Interviewer: How does an antibody hold a surface where long, charged side chains surround small hydrophobic patches? That is the problem on this FGGY family carbohydrate kinase from Burkholderiaceae.

The target sequence is MFLGIDLGTTELKALLLADNGHVVGTARYPLEISRPRHRWSEQDPEDWWRATRIALATLRKNYPDAFARI

The starting antibody Fv is VH: EVHLVESGGGLVQPGRSLRLSCAASGFTFSDNKMHWVRQAPGKGLEWVSDINHDGSSIGYADSVKGRFTVSRDNAKNSLYLQMNSLRGEDTAIYYCAKDIGLGPLDDDDGSAVWGQGTTVTVSS VL: DIQMTQSPILLSASVGDRVTITCRASQSDDSYVNWYQQRTNGSPRLLIYADRFRASGVPSRFSGSGSGTDFTLTINSLQPDDEADYYCQQVDADTPVTFGAGTRLEIK

Designer: It has to pair charges and satisfy polar groups while covering those patches. All structures and binding outcomes here are computed, not measured. Numbering runs sequentially along each chain, and each variant is compared with the parent, the best design so far.

Interviewer: Take heavy-chain H53R+G103S. His53 in CDR-H2 rests against target Tyr63, while Gly103 in CDR-H3 has no lasting contact. Is this a step backward?

Designer: Yes, predicted binding worsens sharply. The new arginine only grazes Tyr63, though Ser103 meets target Arg28. Losing the histidine ring's fit may outweigh that gain.

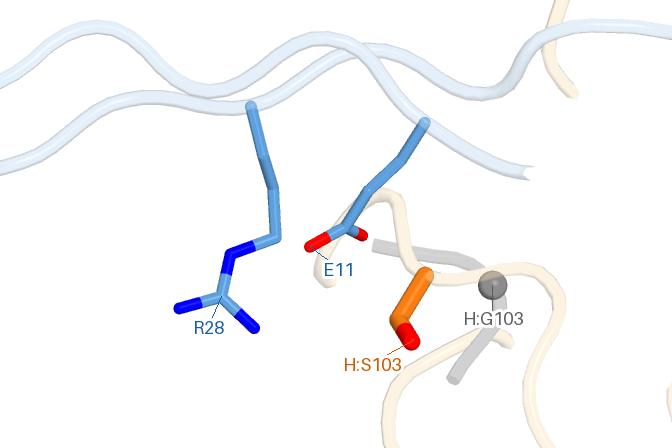
Heavy-chain G103S near target Glu11 and Arg28, with the old side chain gray, the new one orange and target residues blue. Throughout, dashed lines are the polar contacts of just the one model drawn; some don't hold up in repeat predictions, and the text doesn't count them.

Interviewer: Would heavy-chain H53R+G110Y strengthen the grip? It replaces the same histidine and a CDR-H3 glycine that makes no stable contact.

Designer: No, the modelled grip weakens. Tyr110 hydrogen-bonds to target Glu11 and covers Arg28 and Pro30, and heavy-chain Leu105 reaches target Thr26. But the arginine again skims Tyr63, so it may be the liability.

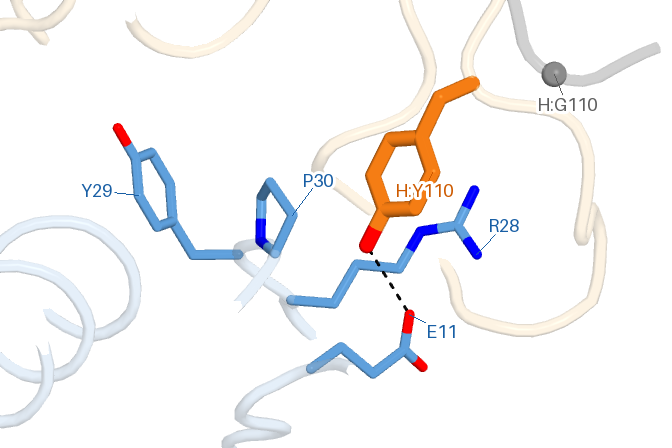
Heavy-chain G110Y, overlaid on the parent, near target Glu11, Arg28 and Pro30.

Interviewer: Neither Ile100 nor Leu105 in the parent's CDR-H3 holds the target. Does heavy-chain I100L+L105S sacrifice binding strength?

Designer: No, predicted strength improves, and this becomes the parent. Neither new residue holds the target either, so contacts don't explain it. Loop shape might.

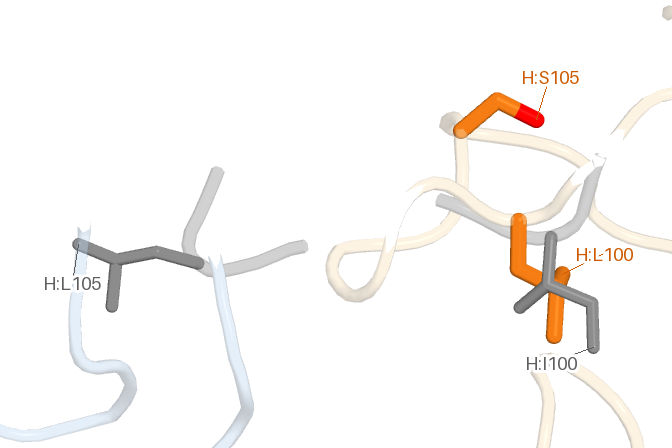
Heavy-chain I100L+L105S, overlaid on the previous design, with no target residue close enough to draw.

Interviewer: On this parent, His53 still lies against target Tyr63 and Gly110 remains unengaged. Does heavy-chain H53R+G110Y tighten or loosen the modelled complex?

Designer: It loosens it. Tyr110 makes the same contacts as before, the CDR-H3 backbone hydrogen-bonds to target Arg28, and the arginine now does lean on Tyr63. Contacts alone don't account for the loss, though arginine may be unwelcome near so many positive charges.

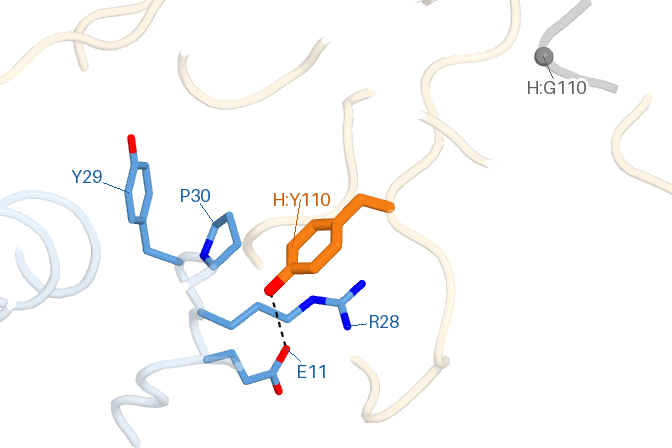
Heavy-chain G110Y, overlaid on the parent, beside target Glu11, Arg28 and Pro30.

Interviewer: How would you classify binding after heavy-chain D31E+N52S? Asp31 in CDR-H1 has no firm contact, and Asn52 in CDR-H2 hydrogen-bonds to the backbone of target Asn62.

Designer: Greatly decreased, in the prediction. Neither replacement engages the target, although heavy-chain Leu102 picks up target Ile54. Serine is probably too short to reach that backbone.

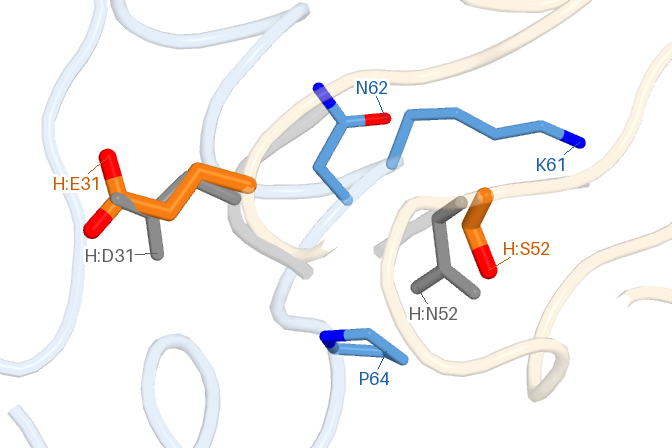
Heavy-chain D31E+N52S near target Lys61, Asn62 and Pro64.

Interviewer: Is heavy-chain H53T+G101T a step backward? It changes the histidine against target Tyr63 and an unengaged CDR-H3 glycine.

Designer: Yes, computed binding worsens. Neither threonine keeps hold of the target. The ring contact is gone, and a branched residue at 101 may also constrain the loop.

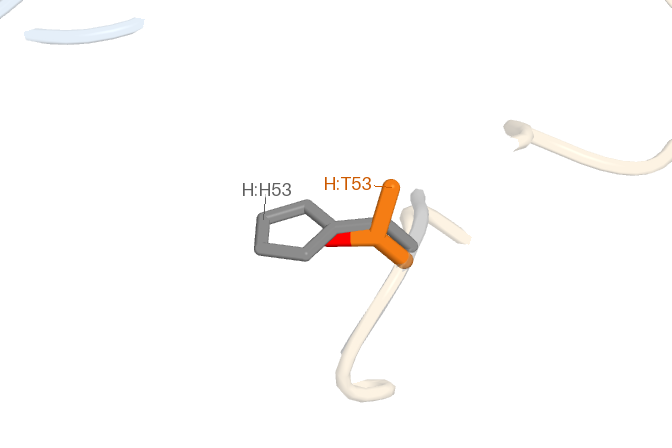
Heavy-chain H53T, overlaid on the parent, with no target residue close enough to draw.

Interviewer: In CDR-H2, Ser56 brushes target Pro64 and Ser57 hydrogen-bonds to the backbone of target Lys61. Would heavy-chain S56T+S57D strengthen the grip?

Designer: No, the predicted grip weakens. Thr56 loses touch, and Asp57 trades the backbone bond for packing and a salt bridge with Lys61. Heavy-chain Asp106 also pairs with target Lys13. Exposed salt bridges may simply repay little of the cost of displacing water.

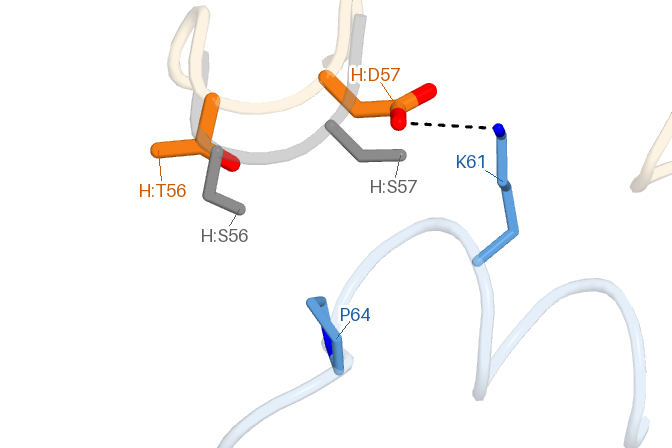
Heavy-chain S56T+S57D beside target Lys61 and Pro64.

Interviewer: Does heavy-chain L102F plus light-chain D30A sacrifice strength? The leucine sits on target Arg28 and Tyr29, and the CDR-L1 aspartate forms a salt bridge with target Arg53.

Designer: Yes, modelled strength drops. The phenylalanine extends its contact to target Pro30, while the alanine still touches Arg53 but cannot pair with its charge. The extra packing apparently doesn't compensate.

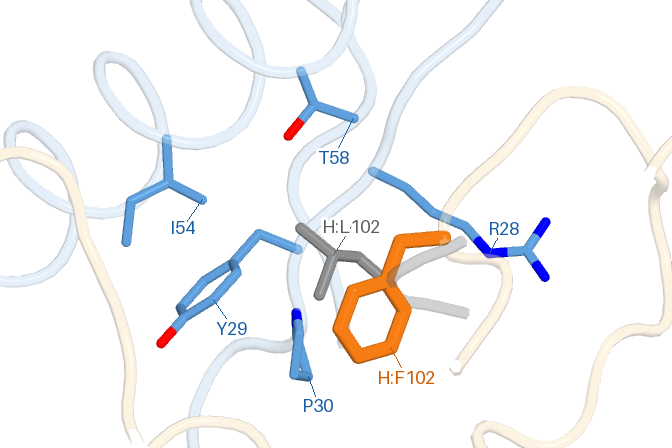
Heavy-chain L102F near target Arg28, Tyr29 and Pro30.

Interviewer: In CDR-L1, the Ser31 backbone hydrogen-bonds to target Arg50, and Tyr32 covers target Tyr29 and Ile54. Does light-chain S31N+Y32R tighten or loosen the modelled complex?

Designer: It loosens it substantially. Asn31 loses the bond. Arg32 still reaches both residues and hydrogen-bonds to Tyr29, but brings its positive charge close to Arg50. Repulsion and the missing aromatic ring are plausible causes.

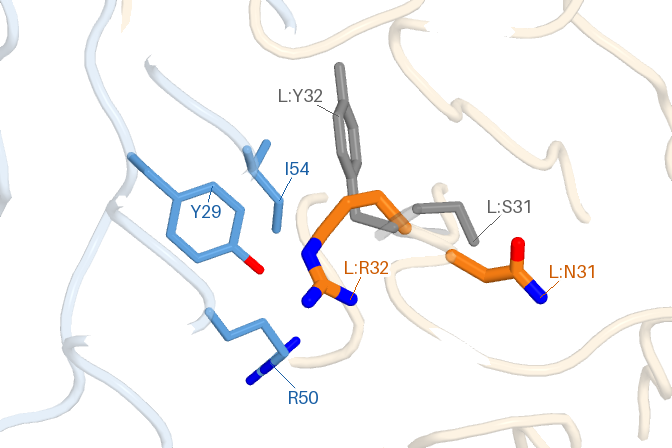
Light-chain S31N+Y32R beside target Tyr29, Arg50 and Ile54.

Interviewer: How does heavy-chain S57N+G103N classify? Ser57 bonds to the backbone of target Lys61, and Gly103 now grazes target Arg28.

Designer: Predicted binding is decreased. Asn57 keeps the bond and adds packing, Asn103 still just grazes Arg28, and heavy-chain Pro104 reaches target Thr26. These contacts offer no clear explanation.

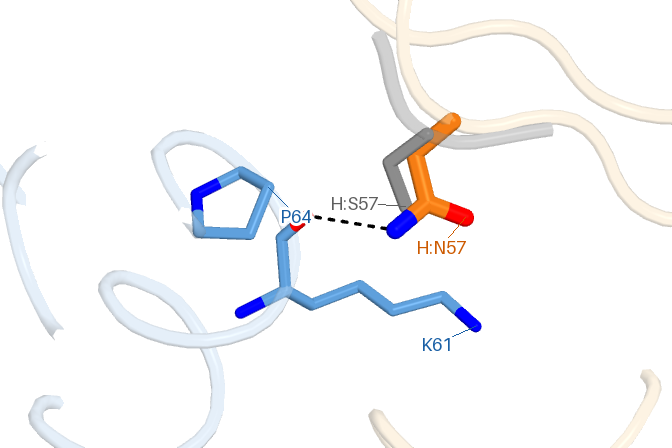
Heavy-chain S57N beside target Lys61 and Pro64.

Interviewer: Is light-chain Y32E+F53W a step backward? Tyr32 covers target Tyr29 and Ile54, while Phe53 in CDR-L2 lies along target Pro30, Leu31 and Glu32.

Designer: Yes, computed binding is much worse. The tryptophan keeps the phenylalanine's partners, but the glutamate loses Ile54. With either charge at light-chain 32 appearing in a large loss, I infer that this patch prefers an uncharged ring.

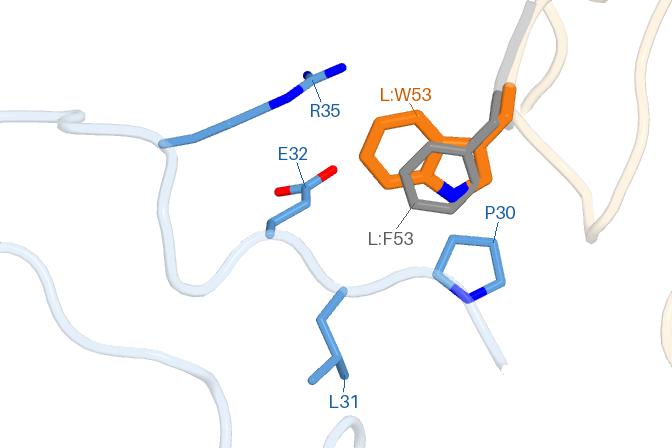
Light-chain F53W beside target Pro30, Leu31 and Glu32.

Interviewer: Would heavy-chain G103Y plus light-chain A93R strengthen the grip? The glycine skims target Arg28, and the CDR-L3 alanine nestles against target Ala57.

Designer: No, it is predicted to be far weaker, and the pose is too uncertain to read contacts from. Either bulky replacement might crowd the interface.

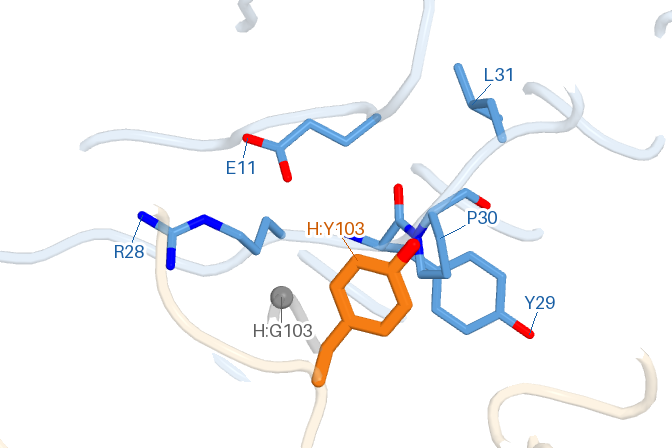
Heavy-chain G103Y, laid onto the parent's pose, near target Glu11, Arg28 and Tyr29.

Interviewer: Does heavy-chain N52S+G103A sacrifice strength? Again, Asn52 bonds to the backbone of target Asn62 and Gly103 brushes target Arg28.

Designer: Yes, a great deal of predicted strength. Ala103 makes the same faint contact, while Ser52 lets go. Both variants carrying N52S fall steeply, which points to that hydrogen bond without isolating it.

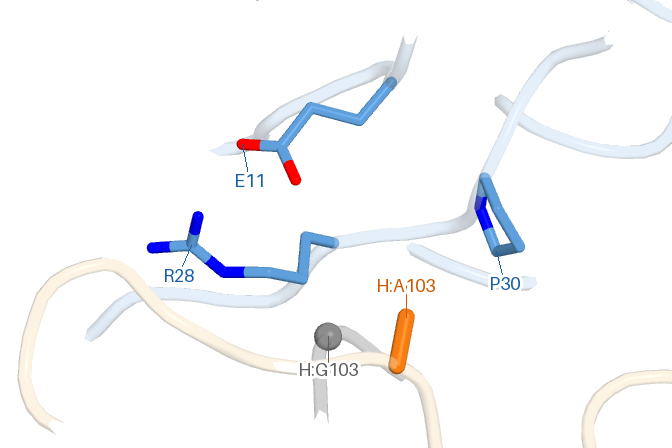
Heavy-chain G103A near target Glu11, Arg28 and Pro30.

Interviewer: Lys33 in CDR-H1 hardly reaches target Lys61 and Asn62, and Pro104 in CDR-H3 has no lasting contact. Does heavy-chain K33I+P104S tighten or loosen the modelled complex?

Designer: It tightens it, and both mutations carry forward. Ile33 settles against Lys61 and Asn62, and Ser104 hydrogen-bonds to Asn62 and, through its backbone, target Thr26. Heavy-chain Asp50 now pairs with Lys61, and the heavy-chain Asp31 backbone bonds to target Asn62 and Tyr63. Removing a positive charge beside Lys61 and freeing the loop from proline could both help.

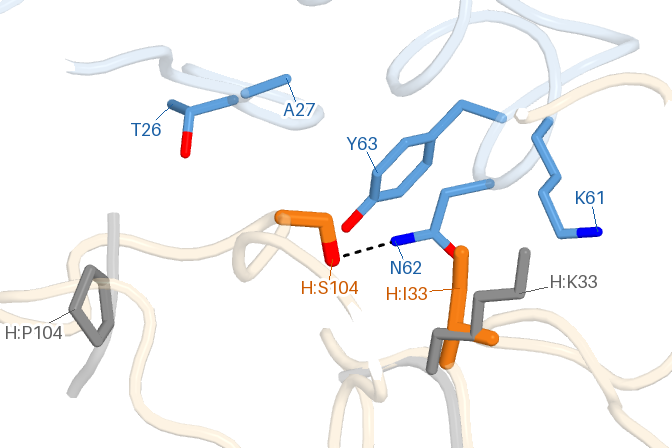
Heavy-chain K33I+P104S, overlaid on the previous design, near target Thr26, Lys61 and Asn62.

Interviewer: How would you classify heavy-chain G103S+G110Y? Gly103 lightly touches target Ala27 and Arg28, and Gly110 is still unengaged.

Designer: Predicted binding is increased, making this the parent. Ser103 hydrogen-bonds to target Asn62 and the Thr26 backbone. Tyr110 bonds to target Glu11 and covers Arg28 and Pro30. The CDR-H3 backbone gains bonds to Arg28, though heavy-chain Leu102 leaves target Tyr29 and Pro30. Each mutation lost earlier alongside H53R, which casts suspicion on that arginine, but the parent has changed too.

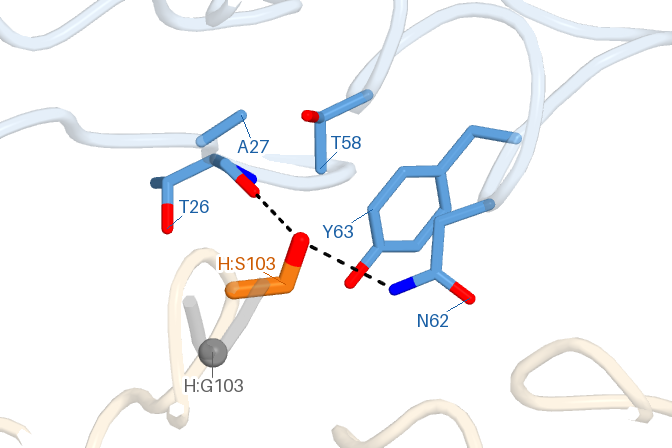
Heavy-chain G103S near target Thr26, Ala27 and Asn62.

Interviewer: Is heavy-chain H53N plus light-chain D94W a step backward? The histidine now hydrogen-bonds with target Asn62 and presses on it and Tyr63. The CDR-L3 aspartate pairs with target Arg60.

Designer: Yes, modelled binding worsens. The asparagine touches Asn62 and bonds to Tyr63, but heavy-chain residues 31, 52 and 53 lose their hydrogen bonds to Asn62. The tryptophan rests on Arg60 without a salt bridge. Either loss could be responsible.

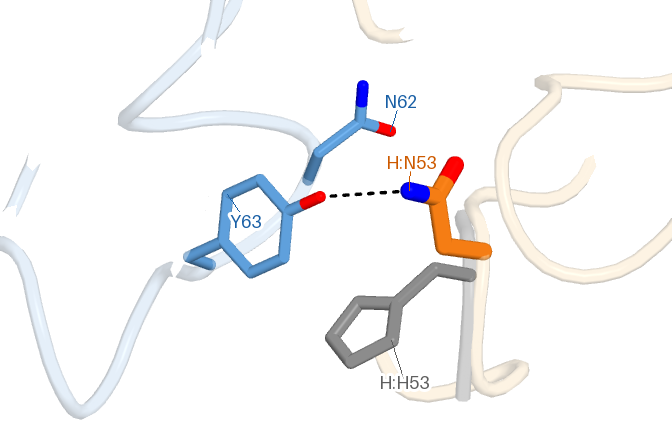
Heavy-chain H53N beside target Asn62 and Tyr63.

Interviewer: Which design comes out best?

Designer: The one with heavy-chain K33I+I100L+G103S+P104S+L105S+G110Y and the original light chain. It is predicted to bind far better than the start, with a confidently modelled interface.

Its sequence is VH: EVHLVESGGGLVQPGRSLRLSCAASGFTFSDNIMHWVRQAPGKGLEWVSDINHDGSSIGYADSVKGRFTVSRDNAKNSLYLQMNSLRGEDTAIYYCAKDLGLSSSDDDDYSAVWGQGTTVTVSS VL: DIQMTQSPILLSASVGDRVTITCRASQSDDSYVNWYQQRTNGSPRLLIYADRFRASGVPSRFSGSGSGTDFTLTINSLQPDDEADYYCQQVDADTPVTFGAGTRLEIK

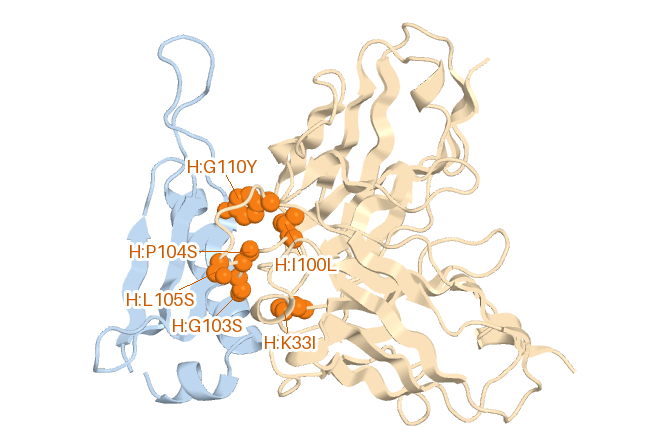
The final complex, with the target pale blue, the binder pale orange and side chains that differ from the start as orange spheres.

Interviewer: So what does this target want from a binder?

Designer: Around target Lys61, Asn62 and Tyr63, the predictions favor heavy-chain Asn52 and His53 for hydrogen bonds, uncharged Ile33 for packing and Asp50 for charge pairing. Along the target strand from Thr26 to Pro30, they favor CDR-H3 backbone bonds, a small hydroxyl at heavy-chain 103 and a tyrosine at 110 that also reaches target Glu11.

On the light chain, they favor aromatic Tyr32 and Phe53 over the hydrophobic patches, small Ala93 against the helix, and Asp30, Asp51 and Asp94 facing target Arg53, Arg50 and Arg60 respectively.

They argue against shortening heavy-chain Asn52, replacing heavy-chain His53, charging light-chain 32 or trading those aspartates for hydrophobic residues. Because mutations come in pairs, each preference is an inference, and extra contacts alone don't guarantee better predicted binding.